# A helical minibinder against EngB, substitution by substitution

The starting design is a 67-residue minibinder that lays its first and third helices against the probable GTP-binding protein EngB from the Patescibacteria group.

Target: MRIESAIFRKGIRGNDNILFEEKPQVAFVGRSNVGKSSLMNCLLNRNDLVKSGKMPGKTREINFFLVNGKILFVDLPGYGYANLPIDVREQLVRMIQWYFFQKVFKRKAVLVLDAKVGPNDMDIEMYRILREQREEVIIVANKIDTLNQKEKNQQIKMISEKMPGAEIIPCSAKTKEGRDLILKRIFS

Starting design: MEKRYLEQMMDKFGLSKKESKKIFKKAKKEFDKLKKSGKGGDPTDFTLFELVYKYLEKFLKKKKKKQ

Computed backbone of the complex, before any changes:
Amino acid sequence: MRIESAIFRKGIRGNDNILFEEKPQVAFVGRSNVGKSSLMNCLLNRNDLVKSGKMPGKTREINFFLVNGKILFVDLPGYGYANLPIDVREQLVRMIQWYFFQKVFKRKAVLVLDAKVGPNDMDIEMYRILREQREEVIIVANKIDTLNQKEKNQQIKMISEKMPGAEIIPCSAKTKEGRDLILKRIFS
Amino acid sequence: MEKRYLEQMMDKFGLSKKESKKIFKKAKKEFDKLKKSGKGGDPTDFTLFELVYKYLEKFLKKKKKKQ
Repeated sequence: MRIESAIFRKGIRGNDNILFEEKPQVAFVGRSNVGKSSLMNCLLNRNDLVKSGKMPGKTREINFFLVNGKILFVDLPGYGYANLPIDVREQLVRMIQWYFFQKVFKRKAVLVLDAKVGPNDMDIEMYRILREQREEVIIVANKIDTLNQKEKNQQIKMISEKMPGAEIIPCSAKTKEGRDLILKRIFS
Repeated sequence: MEKRYLEQMMDKFGLSKKESKKIFKKAKKEFDKLKKSGKGGDPTDFTLFELVYKYLEKFLKKKKKKQ
């Protein structure tokens, strides 16, 4: 599938009719600094459509982008920024849980990891939450351009062991490696 | 609104209707107490969601321990 258009629709902080439009949603989830915004921009052939917030706790919106007039990309707030108070971090996770609790027309979740760093306990917990909620989850291991082939193979194996049953797509938003496979998978 | 919570708990978490009703009843009881107390301003739909999820997590944790 080719990306022909991508536009920002709106940011929401709670119930909104955009959740219930009859359009498939592809929701992006990940810790701060995994390159989630860069990945989304890479997928959409944009430089700066999806904005990086300065700090996850300051921007607590769920942002919707209309792609090819037919599909909504959903940018969820990043979780797990270490400098936030524990109650704020918990609120961000709860906002993500709230979003996935909503019944939408059709949805896929993309859990973005930094391939070099690998998943931490928060990523593993997020994966469990998504699986418990019966979401279709695709793991995208971003930033593989920072790894040689041996390291890439090792990190993919480790992610697979810590997140059993997950489909894992290695990628680099910088080099565009894996981009077309991700697009094929999320539009299938 | 109540029907949506029950349907989502059943659909997303595989709970029975009875289990989902028990969870919702506990959350609604606490929600109504917050309403009567007037503390913290008017409770909202998000407040109810937080309470439902609190009791849902407790229920899931107890269910895992029994297995």

The binder's Y5, Q8, M9, F13 and F49 surround target F101, while F46 and F49 cover target W98. Around them, binder K12, E57 and K64 form salt bridges with target E135, R94 and E132, respectively.

All structures and effects on binding here are computational predictions, not measurements. Each mutant is built on the best design so far and compared with it.

## Q8->E and K12->N

Q: Is this mutant a poorer binder?

A: Yes, it is predicted to be poorer, and cannot be placed confidently. Q8 and K12 hydrogen-bond to the backbone of target F101 and F100, respectively. Glutamate lacks glutamine's hydrogen-bond donor, and neutral asparagine cannot replace lysine's salt bridge.

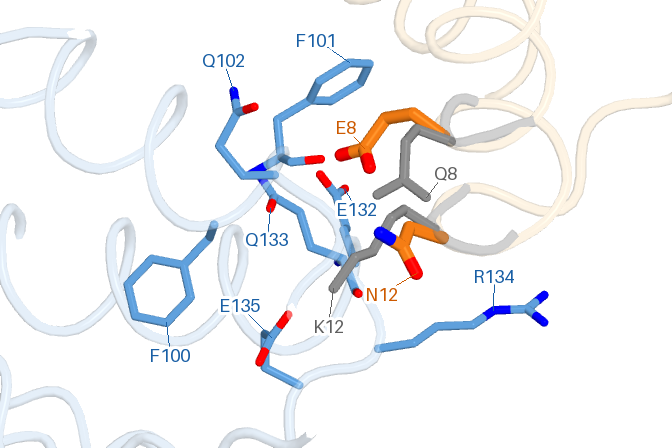
K12->N and Q8->E overlaid on the earlier pose near target F100, F101 and E135, with old side chains gray, new ones orange and target residues blue. Throughout, dashed lines are the polar contacts of just the one model drawn; only those that persist from model to model count as bonds in the text.

## F49->L and E50->D

Q: Do these make a better or a worse binder?

A: A far worse one, by prediction, with no dependable pose. F49 lies against target Q97, W98 and F101, a surface that leucine may be too small to cover. E50 only grazes target R94.

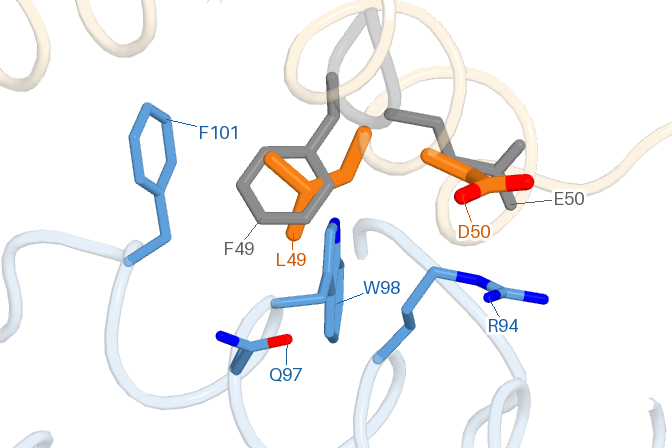
F49->L and E50->D beside target R94, Q97, W98 and F101.

## K12->Q, Y53->W and E57->Y

Q: Does this combination weaken or strengthen binding?

A: It greatly weakens predicted binding and leaves the placement uncertain. The charges that pair with target E135 and R94 both disappear, while a larger ring replaces Y53 against target Q97. Their effects cannot be separated.

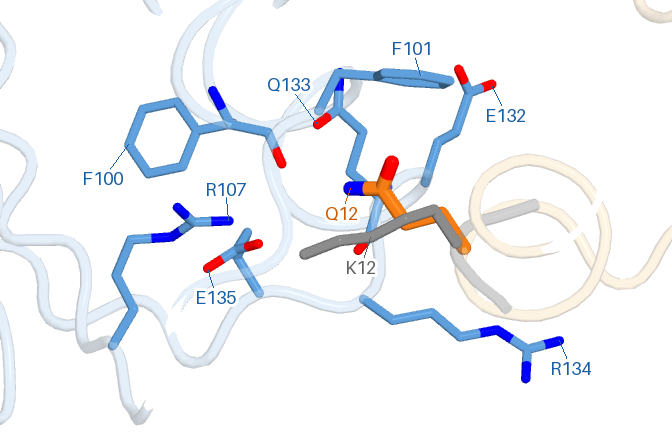
K12->Q overlaid on the earlier pose near target F100, R107 and E135.

## Q8->Y, K12->W and F13->Y

Q: Would one expect this mutant to bind less well?

A: Yes, weaker binding is expected, and no clear pose emerges. Bulky rings replace two flexible hydrogen-bond donors, and F13 gains a hydroxyl where it meets target F101, E132 and Q133. Crowding is a possible cause.

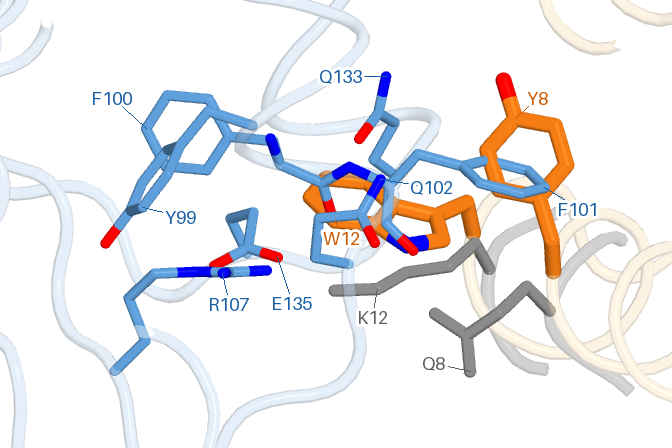
K12->W and Q8->Y overlaid on the earlier pose near target F100, F101 and E135.

## Q8->L and K64->Y

Q: Is this a poorer binder than the best design so far?

A: Yes, the prediction is poorer, with an unsettled pose. Leucine's side chain cannot hydrogen-bond to target F101, and tyrosine cannot form a salt bridge with target E132.

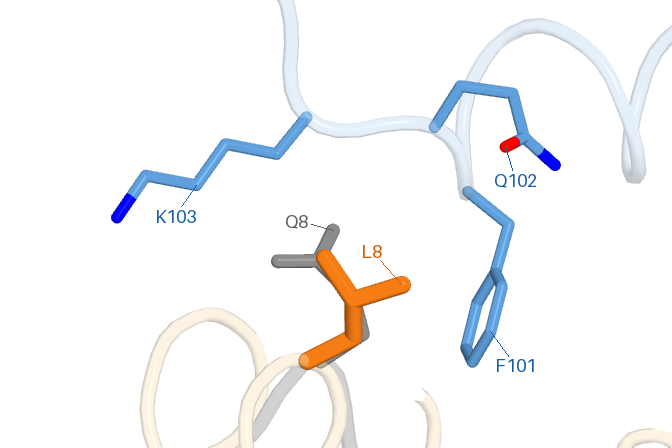
Q8->L beside target F101, Q102 and K103.

## D11->R and F49->M

Q: Better or worse with this pair?

A: Worse, as modelled, and its position is unclear. Arginine puts positive charge where D11 brushes target R134. Methionine removes the flat ring that lies against target W98 and F101.

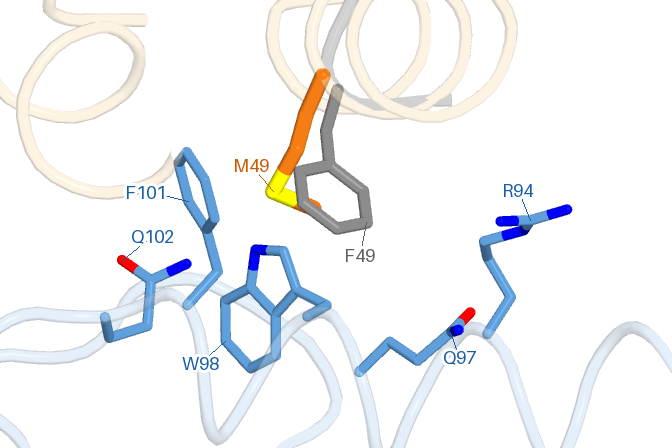
F49->M overlaid on the earlier pose near target Q97, W98 and F101.

## K12->Y and F13->D

Q: Do these weaken or strengthen binding?

A: They sharply weaken computed binding, leaving no reliable pose. Target E135 loses its lysine partner, and aspartate replaces a hydrophobic ring beside target F101 and E132, where negative charge is probably unwelcome.

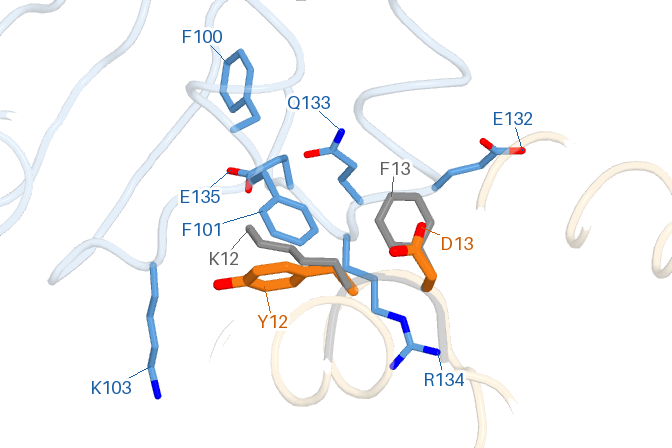
K12->Y and F13->D overlaid on the earlier pose near target F101, E132 and E135.

## Y5->F, Q8->S and F46->L

Q: Should we anticipate weaker binding?

A: No, better binding is predicted, and all three carry forward. F5 still rests on target F101, and serine hydrogen-bonds to the backbone of both target F101 and K103. L46 keeps target W98 but leaves R94, whose salt bridge passes from binder E57 to E50. Binder D11 now meets target K103, while Y53 leaves target Q97. The small serine may let the helix sit more snugly, though no substitution is tested alone.

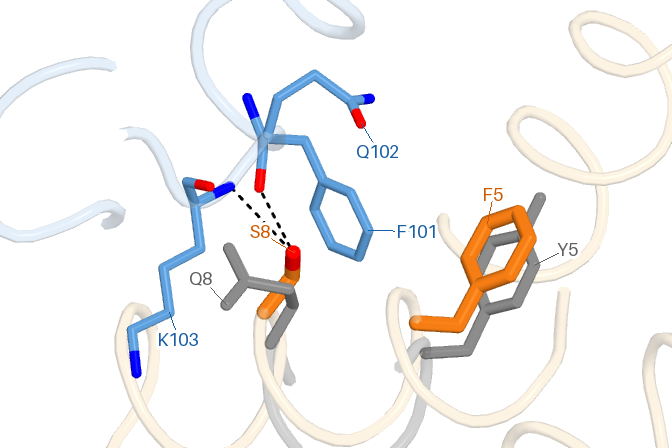
Q8->S and Y5->F beside target F101, Q102 and K103.

## E7->K and E57->K

Q: Is this mutant a poorer binder?

A: No, it is predicted to be better, and both substitutions stay. K7 lies against target K103, which E7 barely reached. K57 replaces a now unpaired glutamate but sits near the like-charged target R128, and binder F13 loses touch with target E132. These contacts do not readily explain the gain.

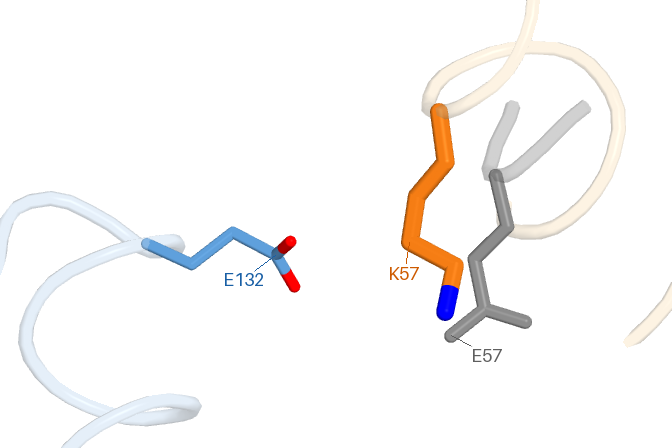
E57->K with target E132.

## I23->V and Y53->S

Q: Does this make the binder better or worse?

A: Far worse, in the prediction. Y53 by now packs against target F101 and Q133 and hydrogen-bonds to E132, none of which serine manages. A new salt bridge from binder D11 to target K103 does not compensate. Position 23 stays off the interface, so the missing ring is the likelier cause.

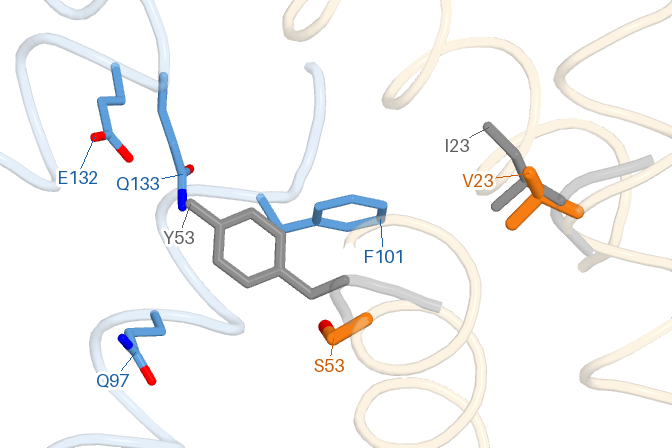
Y53->S and I23->V, with target Q97, F101, E132 and Q133.

## L46->Q and Y53->W

Q: Do these weaken or strengthen binding?

A: They strengthen predicted binding, and both are kept. Q46 stays on target W98, trading contact with R94 for a hydrogen bond to the backbone of target R13. W53 gives up tyrosine's hydrogen bond but spreads over target F101, E132 and Q133, while binder M9 leaves F101. Tryptophan's earlier failure may therefore reflect its accompanying substitutions or the different background.

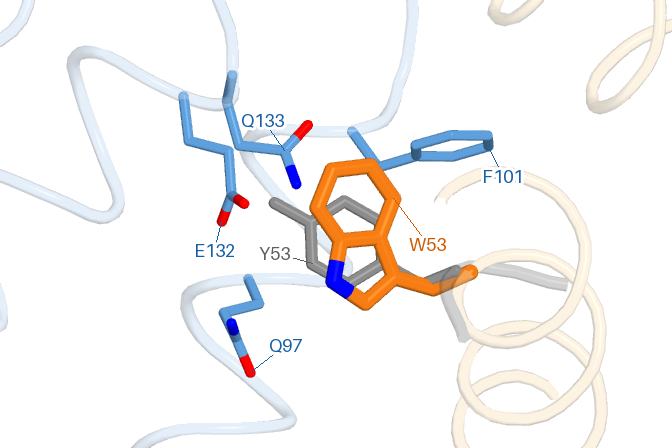
Y53->W beside target Q97, F101, E132 and Q133.

## K35->Y and T47->D

Q: Would one expect this mutant to bind less well?

A: No, comparable binding is expected, and neither is adopted here. Position 35 stays clear of the target. D47 gains a salt bridge to target R94, which binder Q46 now touches too. Binder E50 already pairs with that arginine, so another acid may add little.

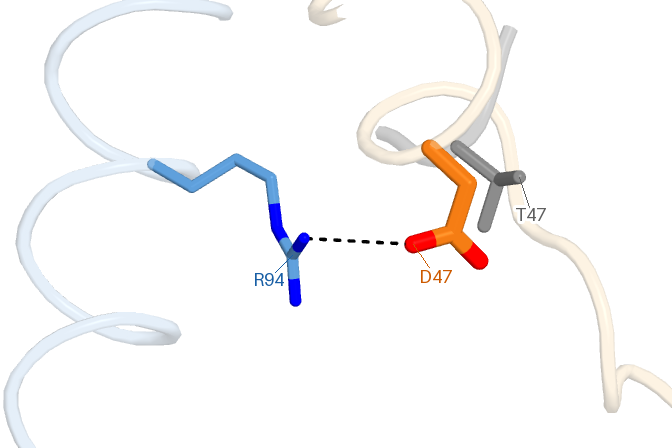
T47->D beside target R94.

## S8->R and L56->F

Q: Is this a poorer binder?

A: Yes, far poorer by prediction, with no trustworthy pose. Long, positive arginine probably fits badly where serine tucks against the backbone of target F101 and K103. Phenylalanine also adds bulk where L56 skims target F101.

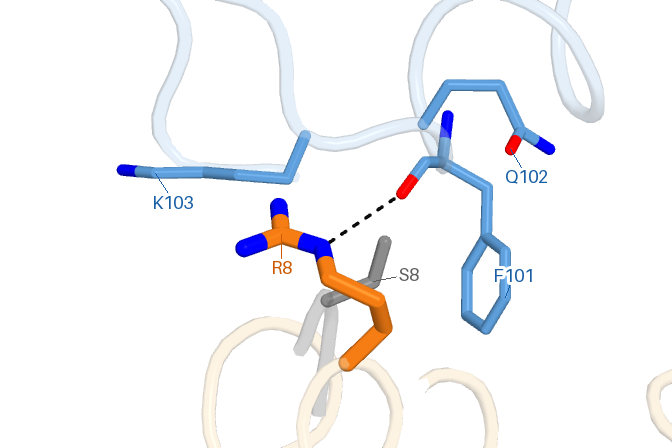
S8->R beside target F101, Q102 and K103.

## F5->V, K12->L and F13->Q

Q: Better or worse with these three?

A: Much worse, as computed, and the placement is unresolved. Two rings that touch target F101 are removed. Leucine also cannot reproduce lysine's salt bridge to target E135 or its side-chain hydrogen bonding near target F100 and Q133.

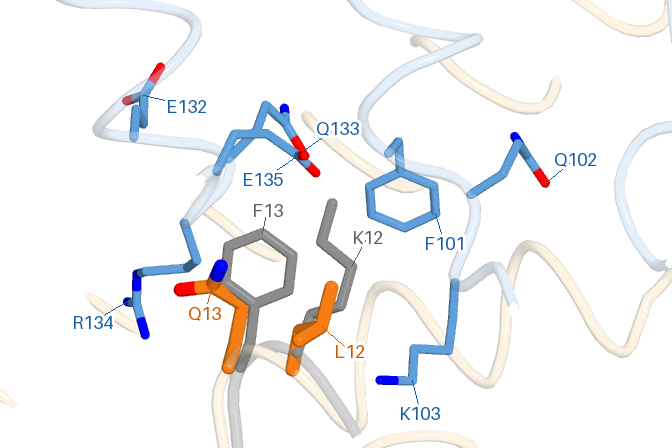
K12->L and F13->Q overlaid on the earlier pose near target F101, Q133 and E135.

## Q46->M and L56->F

Q: Does this pair weaken or strengthen binding?

A: It weakens modelled binding. Methionine packs against target M95 and W98 but loses the hydrogen bond to target R13, a plausible cost. F56 finds no lasting contact. Binder V52 reaches target F101, while K12 slips off target K103.

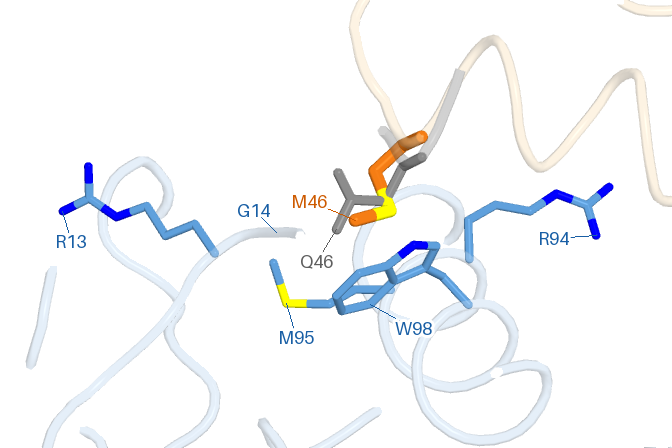
Q46->M beside target R13, M95 and W98.

## K35->Y, L60->E and K65->A

Q: Should we anticipate weaker binding?

A: No, stronger binding is anticipated, and all three carry forward. E60 turns an idle position into a salt bridge with target R134. That is the likeliest explanation, since positions 35 and 65 make no lasting target contact before or after.

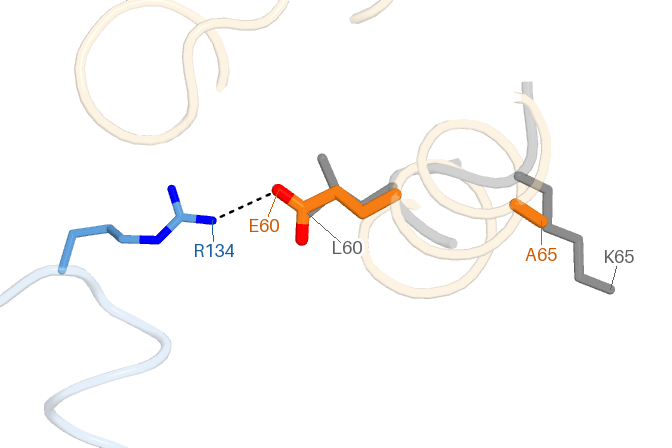
L60->E and K65->A, with target R134.

## S8->L, D45->E and Q46->L

Q: Is this mutant a poorer binder?

A: Yes, it is predicted to be far poorer and cannot be positioned with confidence. The leucines remove side chains that hydrogen-bond to the backbone of target F101, K103 and R13. Glutamate also lengthens D45, which rests on target W98.

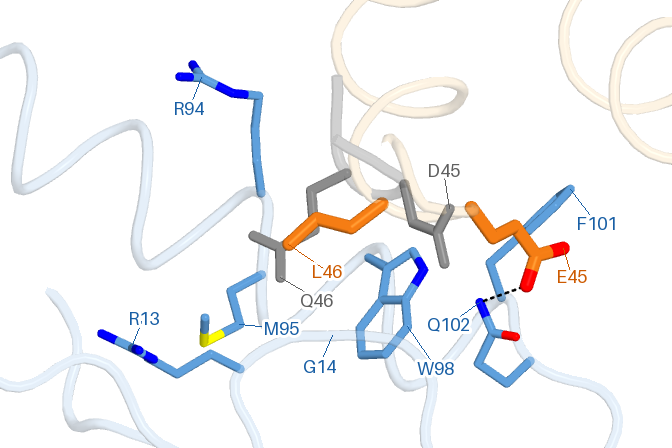
Q46->L and D45->E near target R13, M95 and W98.

## The resulting design

The best design overall is the K35->Y, L60->E, K65->A mutant, which also carries Y5->F, E7->K, Q8->S, F46->Q, Y53->W and E57->K. It is predicted to bind far better than the starting design, with a confidently modelled interface.

Final design: MEKRFLKSMMDKFGLSKKESKKIFKKAKKEFDKLYKSGKGGDPTDQTLFELVWKYLKKFEKKKKAKQ

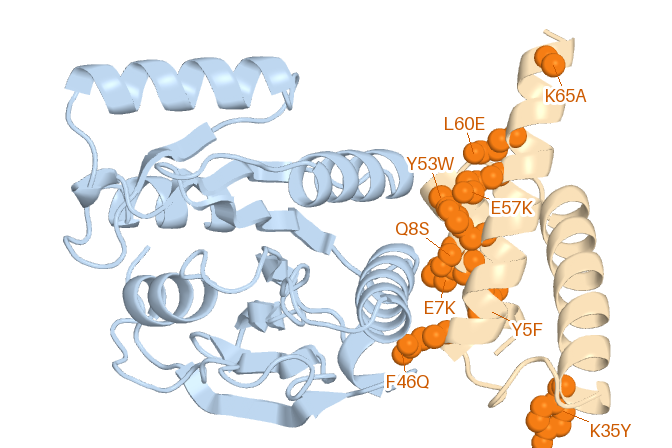
The final complex, with the target pale blue, the binder pale orange and side chains that differ from the start as orange spheres.

## What EngB wants from a binder

Because substitutions came in groups, these preferences are inferences. The predictions favor aromatic rings around target F101: binder F5, F13, F49 and W53, with F49 also covering target W98.

Around that core, they favor hydrogen bonds to the target's backbone, from a small serine at binder position 8, lysine at 12 and glutamine at 46. They also favor matched charges, with binder K12, E50 and E60 facing target E135, R94 and R134, respectively. Another acid near target R94 brings no evident gain.

The predictions argue against bulky or charged side chains at binder position 8, replacing K12, losing the rings at 13, 49 or 53, and trading the hydrogen bond at 46 for hydrophobic contact alone.